# Reading a minibinder's interface with a bacterial SprT-like protein

The target was a bacterial SprT-like domain-containing protein: MSNLKYQQRETWLEASMTLCIMHICDKAGIDPSEFDKVKIRIACSWLGGQRTKRAIAQCVKASCANDGHIGINISPAREIPIDVVSDVMHELIHALMFIRGDECGHRGSFARIAKLCGFLAPMTSTPMSDALRPELQAIADQLGDYPHGAVDINARKKQTTRMVKVECIPCNNIARQSRTAYETHGLTCGSCDQPMFENA

The starting design was a helical minibinder of 85 residues: MSKKLFKKILDYYYSKDPAAFKEFKKELDEIAKRSKNPEEFAKLAGVDFENMTEEQLEIFFDISWWVLLEYYTDEELEAFYDAFQ

Predicted complex (target, then binder):
């Protein structure tokens, strides 16, 4: 029986960002204050965990407001702590590129920083090298167990009468459905033929 | 394009097994050391630009970038990538 260091996935993910930023900056010789220039939010929600291989995690500019922010989303399907840390670190490199205004995708500065961190090819998925794995395991061990979604199951059932706003990531199409309908079968965007997600 | 090398690249791309990457990355590194430019690297690696699909080319770039960044500037590599847009 383990006592969870973090009761909610989001607080675990926020703590993981701090540790991952330190790792990136140490490996790449970057001033950690660069990551403070733009607000970065991180969440775990059904943003495409049932879609193509690109649905595991993503980093986007999520705000339409003048003060903009960067959003990182980790699929609920990712449950192994070291894999979640790896995903967070990958997306933070994208976040840094967005902060710098560098539209390099998975090439250029992204690739150089990812390699310095200890990631391997292909750059779109950045597998861990043998050298990186124990370093990320140490981060995961410091964070402790990744919280189960089961802690929130009853709260979600009690809120099934509220409508959930879902969005299509590629085209920003919007729909609303009950919490129960969203969790049971969801909606497909007719234009993109893709699932629609809360918090897109 | 060499059937043997490109098959290793494809197999690794879909498996993401680090052990498979170790197997062929030495081969890519040896070719990169002999190459004068990214075009020669691709030719020696067995890339057939006339007959590869766009997906196959993207897989090649996604994997080879890890090696090539040790030998070329970002400007050289982007110029090479852009030649196939």
């Amino acid at each position: 029986m383990s006592n969870l260091k973090y009761q909610q996935r989001e607080t675990w993910l926020e703590a993981s960002m701090t540790l991952c930023i330190m790792h990136i900056c140490d490996k790449a010789g970057i001033d950690p204050s660069e990551f403070d220039k733009v607000k970065i939010r991180i969440a775990c929600s059904w943003l495409g965990g049932q879609r193509t291989k690109r649905a595991i995690a993503q980093c986007v500019k999520a705000s339409c407001a003048n003060d903009g922010h960067i959003g990182i989303n980790i699929s609920p399907a990712r449950e192994i702590p070291i894999d979640v840390v790896s995903d967070v670190m990958h997306e933070l490199i994208h976040a840094l590129m967005f902060i710098r205004g560098d539209e390099c995708g998975h090439r250029g500065s992204f690739a150089r920083i990812a390699k310095l961190c200890g990631f391997l090819a292909p750059m779109t998925s950045t597998p861990m090298s043998d050298a990186l794995r124990p370093e990320l395991q140490a981060i995961a061990d410091q964070l402790g167990d990744y919280p189960h979604g089961a802690v929130d199951i009853n709260a979600r059932k009690k809120q099934t009468t509220r409508m959930v706003k879902v969005e299509c990531i590629p085209c920003n199409n919007i729909a609303r459905q009950s919490r129960t309908a969203y969790e049971t079968h969801g909606l497909t965007c007719g234009s993109c033929d893709q699932p629609m997600f809360e918090n897109a | 394009m060499s059937k043997k090398l490109f098959k290793k690249i494809l197999d690794y791309y879909y498996s993401k097994d680090p052990a498979a990457f170790k197997e062929f990355k030495k081969e890519l590194d040896e070719i990169a050391k002999r190459s004068k430019n990214p075009e020669e690297f691709a030719k020696l690696a067995g890339v057939d630009f006339e007959n590869m699909t766009e997906e196959q080319l993207e897989i090649f770039f996604d994997i080879s970038w890890w090696v090539l960044l040790e030998y070329y500037t970002d400007e050289e590599l982007e110029a090479f990538y852009d030649a196939f847009q």

All structures and binding effects described here were predicted by a model, not measured experimentally.

The binder's fourth helix lay across a target helix and the loop following it. Binder D62 hydrogen-bonded to that loop at M123 and T124, while binder Y12, Y13, K16, F21 and I63 gathered around its L120, A121 and P122. Binder W66 lay between the loop and target K115, and binder L69 rested on the target helix. Around the edge, binder E70, D74, E78 and K22 formed salt bridges with target K115, R112, R107 and D130, respectively.

## 1. D62->N/E70->D

The mutant D62->N/E70->D was predicted to impair binding severely, and the starting sequence remained the working design. The model could not place the mutant reliably. Asparagine removed the charge facing the backbone of target M123 and T124, and aspartate shortened the reach toward target K115. Either could have been responsible.

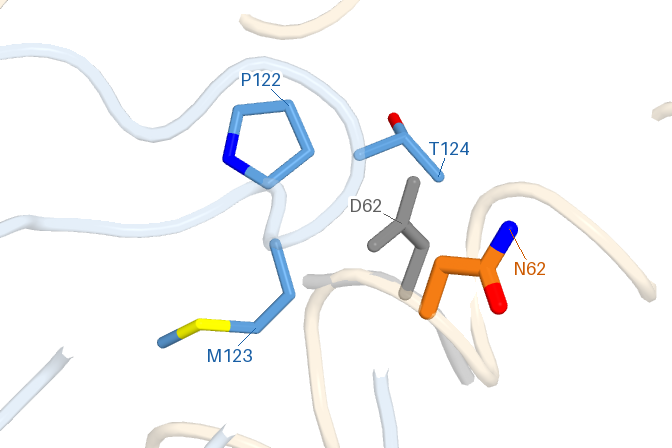
D62->N laid onto the earlier pose near target P122, M123 and T124, with the old side chain gray, the new one orange and target residues blue. Only one of the repeated predictions is pictured each time, with dashes for its possible hydrogen bonds; some don't hold up in repeat predictions, and the text doesn't count them.

## 2. D62->K/E78->D

With D62->K/E78->D, the design was far less likely to bind, by the model, and was dropped. No convincing complex emerged. Lysine cannot accept hydrogen bonds from the target's backbone amides as aspartate can, and the shorter acid at binder position 78 may have strained the salt bridge to target R107.

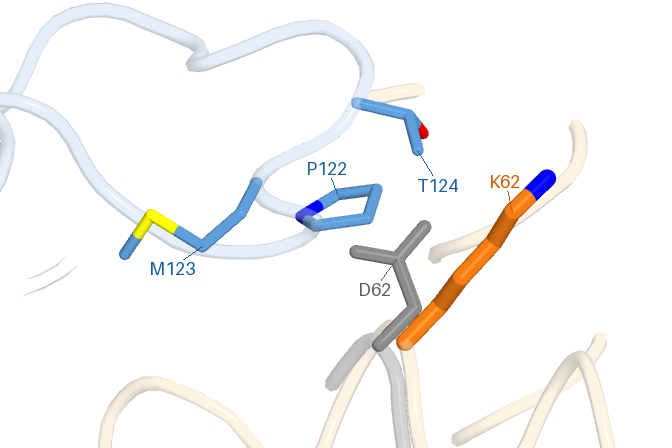
D62->K overlaid on the earlier pose, beside target P122, M123 and T124.

## 3. Y12->L/D62->W

Y12->L/D62->W was expected to hurt badly and was discarded, its docking uncertain. Leucine lacked the hydroxyl with which binder Y12 could bond to the backbone of target A121. Tryptophan, meanwhile, put a bulky ring where a small acid had fitted against the target loop.

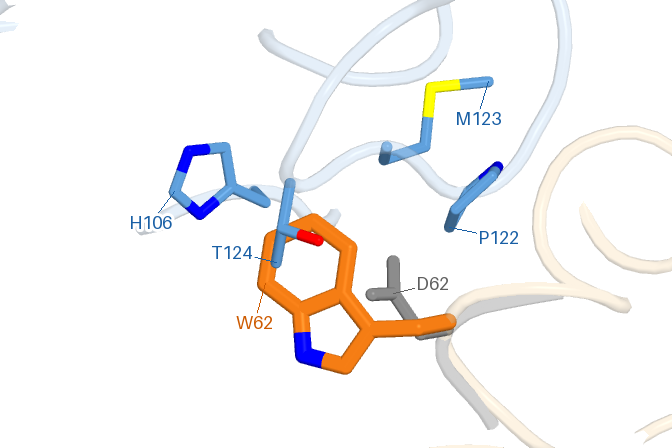
D62->W on the earlier pose, with target H106, P122, M123 and T124.

## 4. A19->E/W66->Y

A19->E/W66->Y was predicted to improve binding and became the working design. Tyrosine preserved the packing against target K115, L120, A121 and M123, but gave up tryptophan's hydrogen bond to the backbone of target F119. In the second helix, binder A19 had made no lasting contact, and the new glutamate sat near the like charge of target D130.

Elsewhere, binder K16 gained contact with target P127, while binder D62 lost part of its hold on target T124. These contacts did not readily explain the gain, and neither replacement could be credited alone.

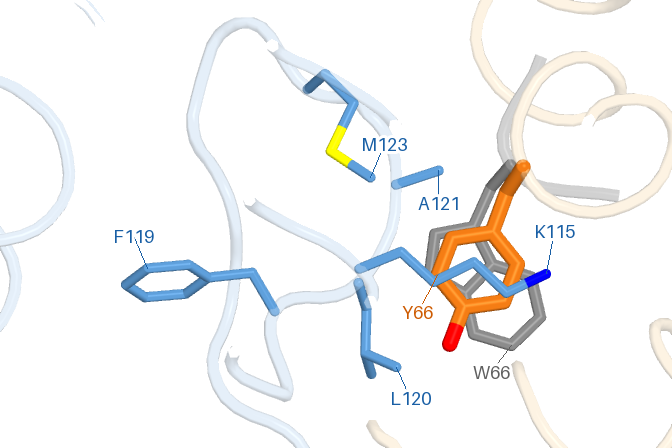
W66->Y among target K115, F119, L120, A121 and M123.

## 5. F21->G/D74->N

F21->G/D74->N was expected to be a much weaker binder and was set aside without a dependable pose. Glycine removed the ring covering target L120 and A121 and may have loosened the binder's second helix. In the fifth helix, asparagine took away the charge that had paired with target R112.

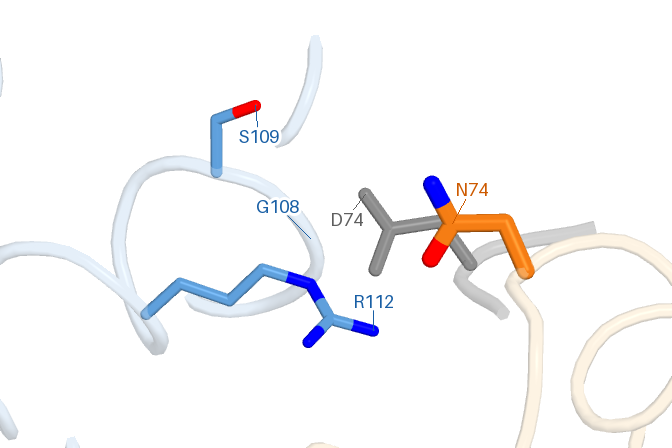
D74->N superimposed on the earlier pose, near target G108, S109 and R112.

## 6. Y12->I/L69->Q

The model made Y12->I/L69->Q far less likely to bind, so the working design stood. No clear binding mode was found. Isoleucine could not reproduce the tyrosine's hydrogen bond to target A121, and polar glutamine was probably a poor substitute for leucine against target A111 and the aliphatic stem of R112.

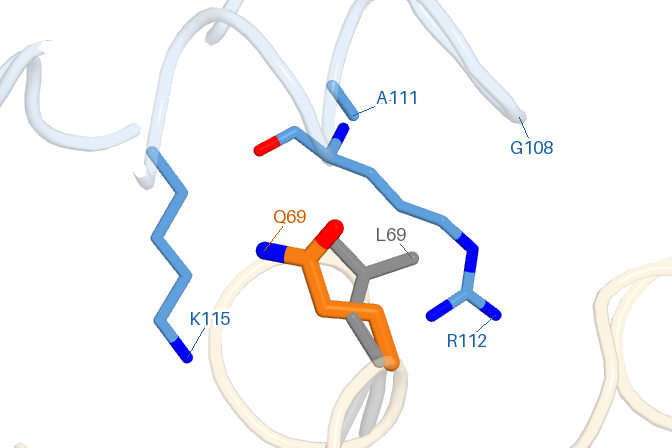
L69->Q on the earlier pose, facing target G108, A111, R112 and K115.

## 7. Y66->R/L77->M

Y66->R/L77->M was predicted to impair binding greatly and was rejected. With the complex unresolved, I could only infer that arginine was ill suited to lie between the positive K115 and nonpolar L120, A121 and M123 of the target. Binder L77 had only grazed target R112, although its replacement may also have mattered.

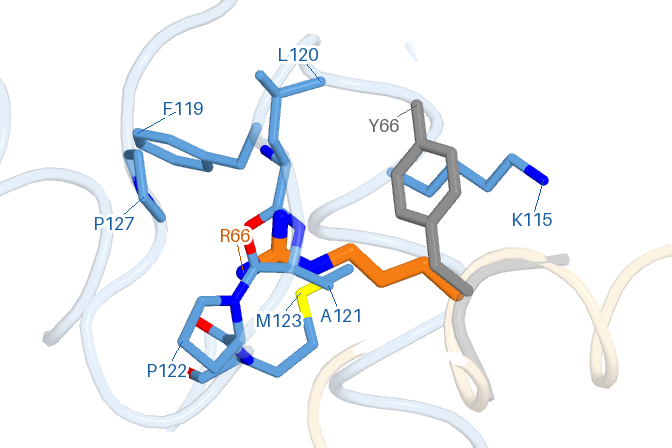
Y66->R laid onto the earlier pose, with target K115, L120, A121 and M123.

## 8. I31->V/I63->V

I31->V/I63->V was expected to help, and both replacements were carried forward. Binder position 31, in the second helix, had no persistent target contact before or after. At position 63, valine still touched target P122 but no longer A121.

Binder K16 now met target S125, binder P18 reached target L120, and binder D62 gained a main-chain hydrogen bond to the backbone of target M123. Smaller side chains may have let the binder settle against the loop, though the two effects were not separated.

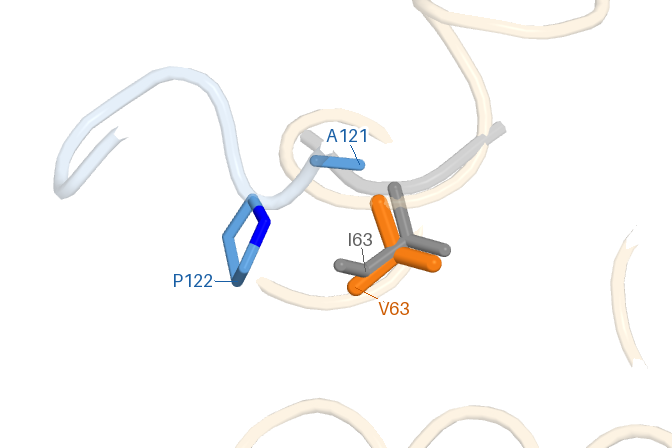
I63->V beside target A121 and P122, with the old binder laid onto the new pose.

## 9. D62->V/E78->D

A far weaker binder was expected from D62->V/E78->D, which found no reliable seat and was not kept. In the working design, binder D62 again had its full hold on target T124, alongside M123, and valine's side chain offered no hydrogen bonds to either. Shortening binder E78 may also have cost packing and charge pairing with target R107.

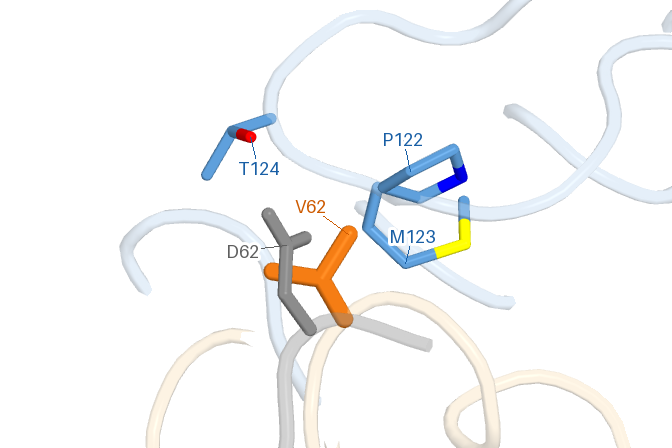
D62->V on the earlier pose, next to target P122, M123 and T124.

## 10. N51->K/L69->M

N51->K/L69->M left predicted binding about the same, and the working design was retained. Binder position 51 lay in a loop and engaged the target with neither side chain. Methionine kept leucine's contacts with target A111 and R112 and also reached K115, suggesting that a flexible nonpolar chain was acceptable there.

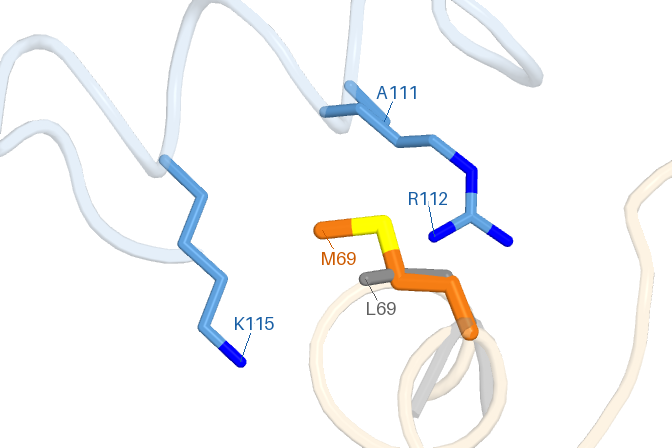
L69->M against target A111, R112 and K115.

## 11. K22->H/L69->Y

K22->H/L69->Y was expected to hurt severely and went no further. Its position on the target was poorly defined. Histidine, being mostly neutral, would probably weaken the salt bridge to target D130, while tyrosine may have been too broad for leucine's place on the target helix.

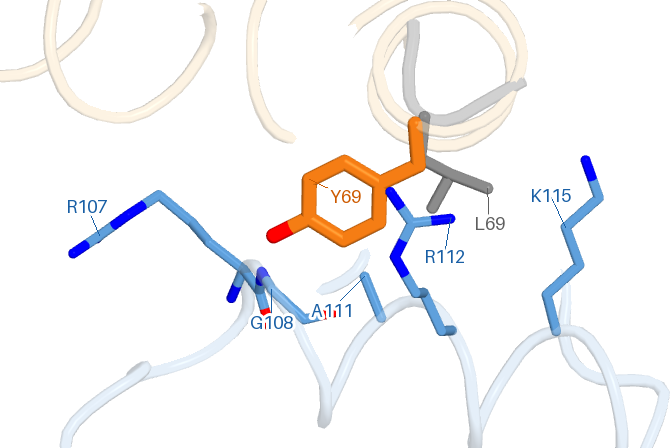
L69->Y overlaid on the earlier pose, near target A111, R112 and K115.

## 12. V63->I/L69->I

By the model, V63->I/L69->I was about as likely to bind as the working design, which stayed. Binder I63 regained target A121, and binder I69 added target K115 to leucine's contacts. However, binder K16 and P18 let go of target S125 and L120, respectively, so gains and losses may have cancelled.

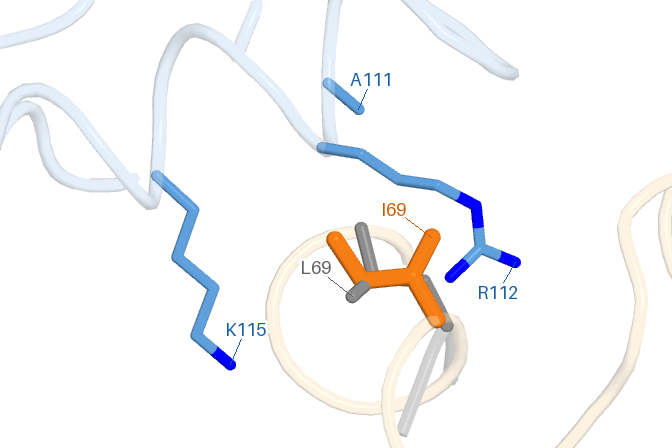
L69->I alongside target A111, R112 and K115.

## 13. Y12->R/D62->T

Y12->R/D62->T was predicted to impair binding sharply and was discarded, with no trustworthy complex to inspect. Arginine put a charge where an aromatic ring had covered target A121 and P122. Threonine can form hydrogen bonds, but its neutral hydroxyl was presumably no match for a carboxylate at target M123 and T124.

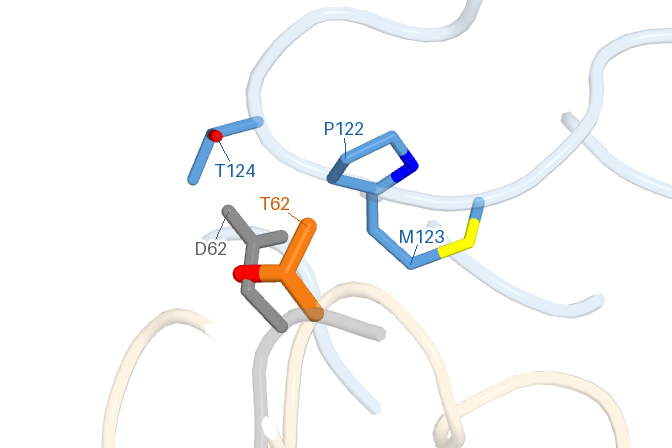
D62->T placed on the earlier pose, by target P122, M123 and T124.

## 14. K16->R/K22->R

K16->R/K22->R was expected to be a weaker binder and was not adopted. Binder R22 kept the salt bridge to target D130. In the loop after the first helix, binder R16 still touched target P122 but exchanged packing against S125 and P127 for a hydrogen bond to S125. That may have been a poor trade, although position 22 could have contributed.

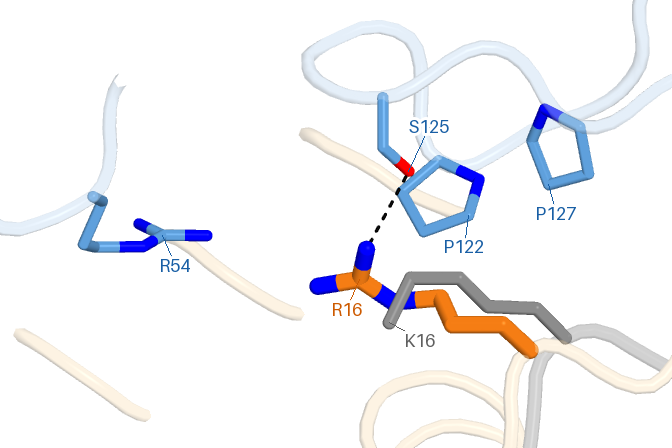
K16->R with target R54, P122, S125 and P127.

## 15. Y66->M/L69->Y

Y66->M/L69->Y was much less likely to bind, by the model, and the working design was unchanged. The mutant could not be docked with confidence. Methionine removed the flat ring between target K115 and the loop, while tyrosine brought a ring to the neighboring site at target A111 and R112. Either might have spoiled the fourth helix's fit.

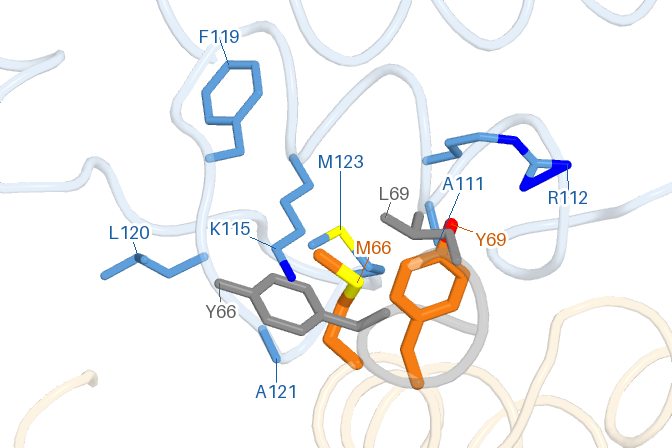
Y66->M/L69->Y near target A111, R112, K115, L120, A121 and M123.

## 16. V63->I/L69->F

V63->I/L69->F was expected to hurt greatly and was rejected. Binder I63 regained target A121, and phenylalanine lay against target A111, R112 and K115. Yet binder D62 lost its main-chain hydrogen bond to target M123, and binder K25 came near the like charge of target K115.

This mutant differed from mutant 12 only at position 69, which tied the predicted loss to phenylalanine in place of isoleucine. The ring probably shifted the binder's seating.

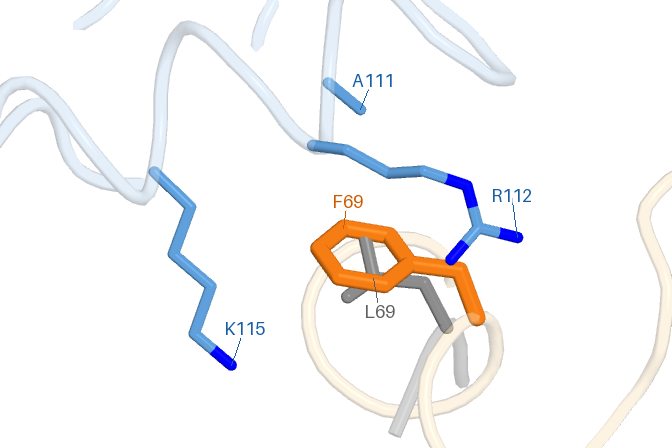
L69->F facing target A111, R112 and K115.

## The final design and what the target wants

The best design was mutant 8, carrying A19->E/I31->V/I63->V/W66->Y relative to the start. It was expected to be a much stronger binder than the starting design, and its interface was modelled with confidence.

Its sequence was: MSKKLFKKILDYYYSKDPEAFKEFKKELDEVAKRSKNPEEFAKLAGVDFENMTEEQLEIFFDVSWYVLLEYYTDEELEAFYDAFQ

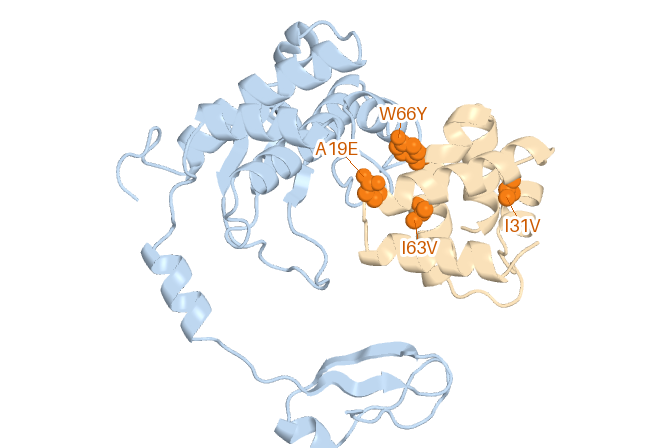
The final complex, with the target pale blue, the binder pale orange and side chains that differ from the start as orange spheres.

The predictions favored a binder that gripped the target loop from L120 to T124, with aspartate at binder position 62, a compact nonpolar residue at 63 and an aromatic ring at 66, tyrosine in the best design. Binder Y12 and F21 covered the same loop, and K16 packed along it. On the target helix, binder position 69 accepted leucine, isoleucine or methionine. At the rim, the favored design kept acids at 70, 74 and 78 opposite target K115, R112 and R107, and lysine at 22 opposite target D130.

The predictions argued against replacing binder D62, removing the rings at 12, 21 or 66, putting an aromatic or polar residue at 69, shortening or neutralizing the rim acids, and exchanging both K16 and K22 for arginine. Because replacements came in pairs, most of these preferences remained inferences, and the case against phenylalanine at 69 was the most direct.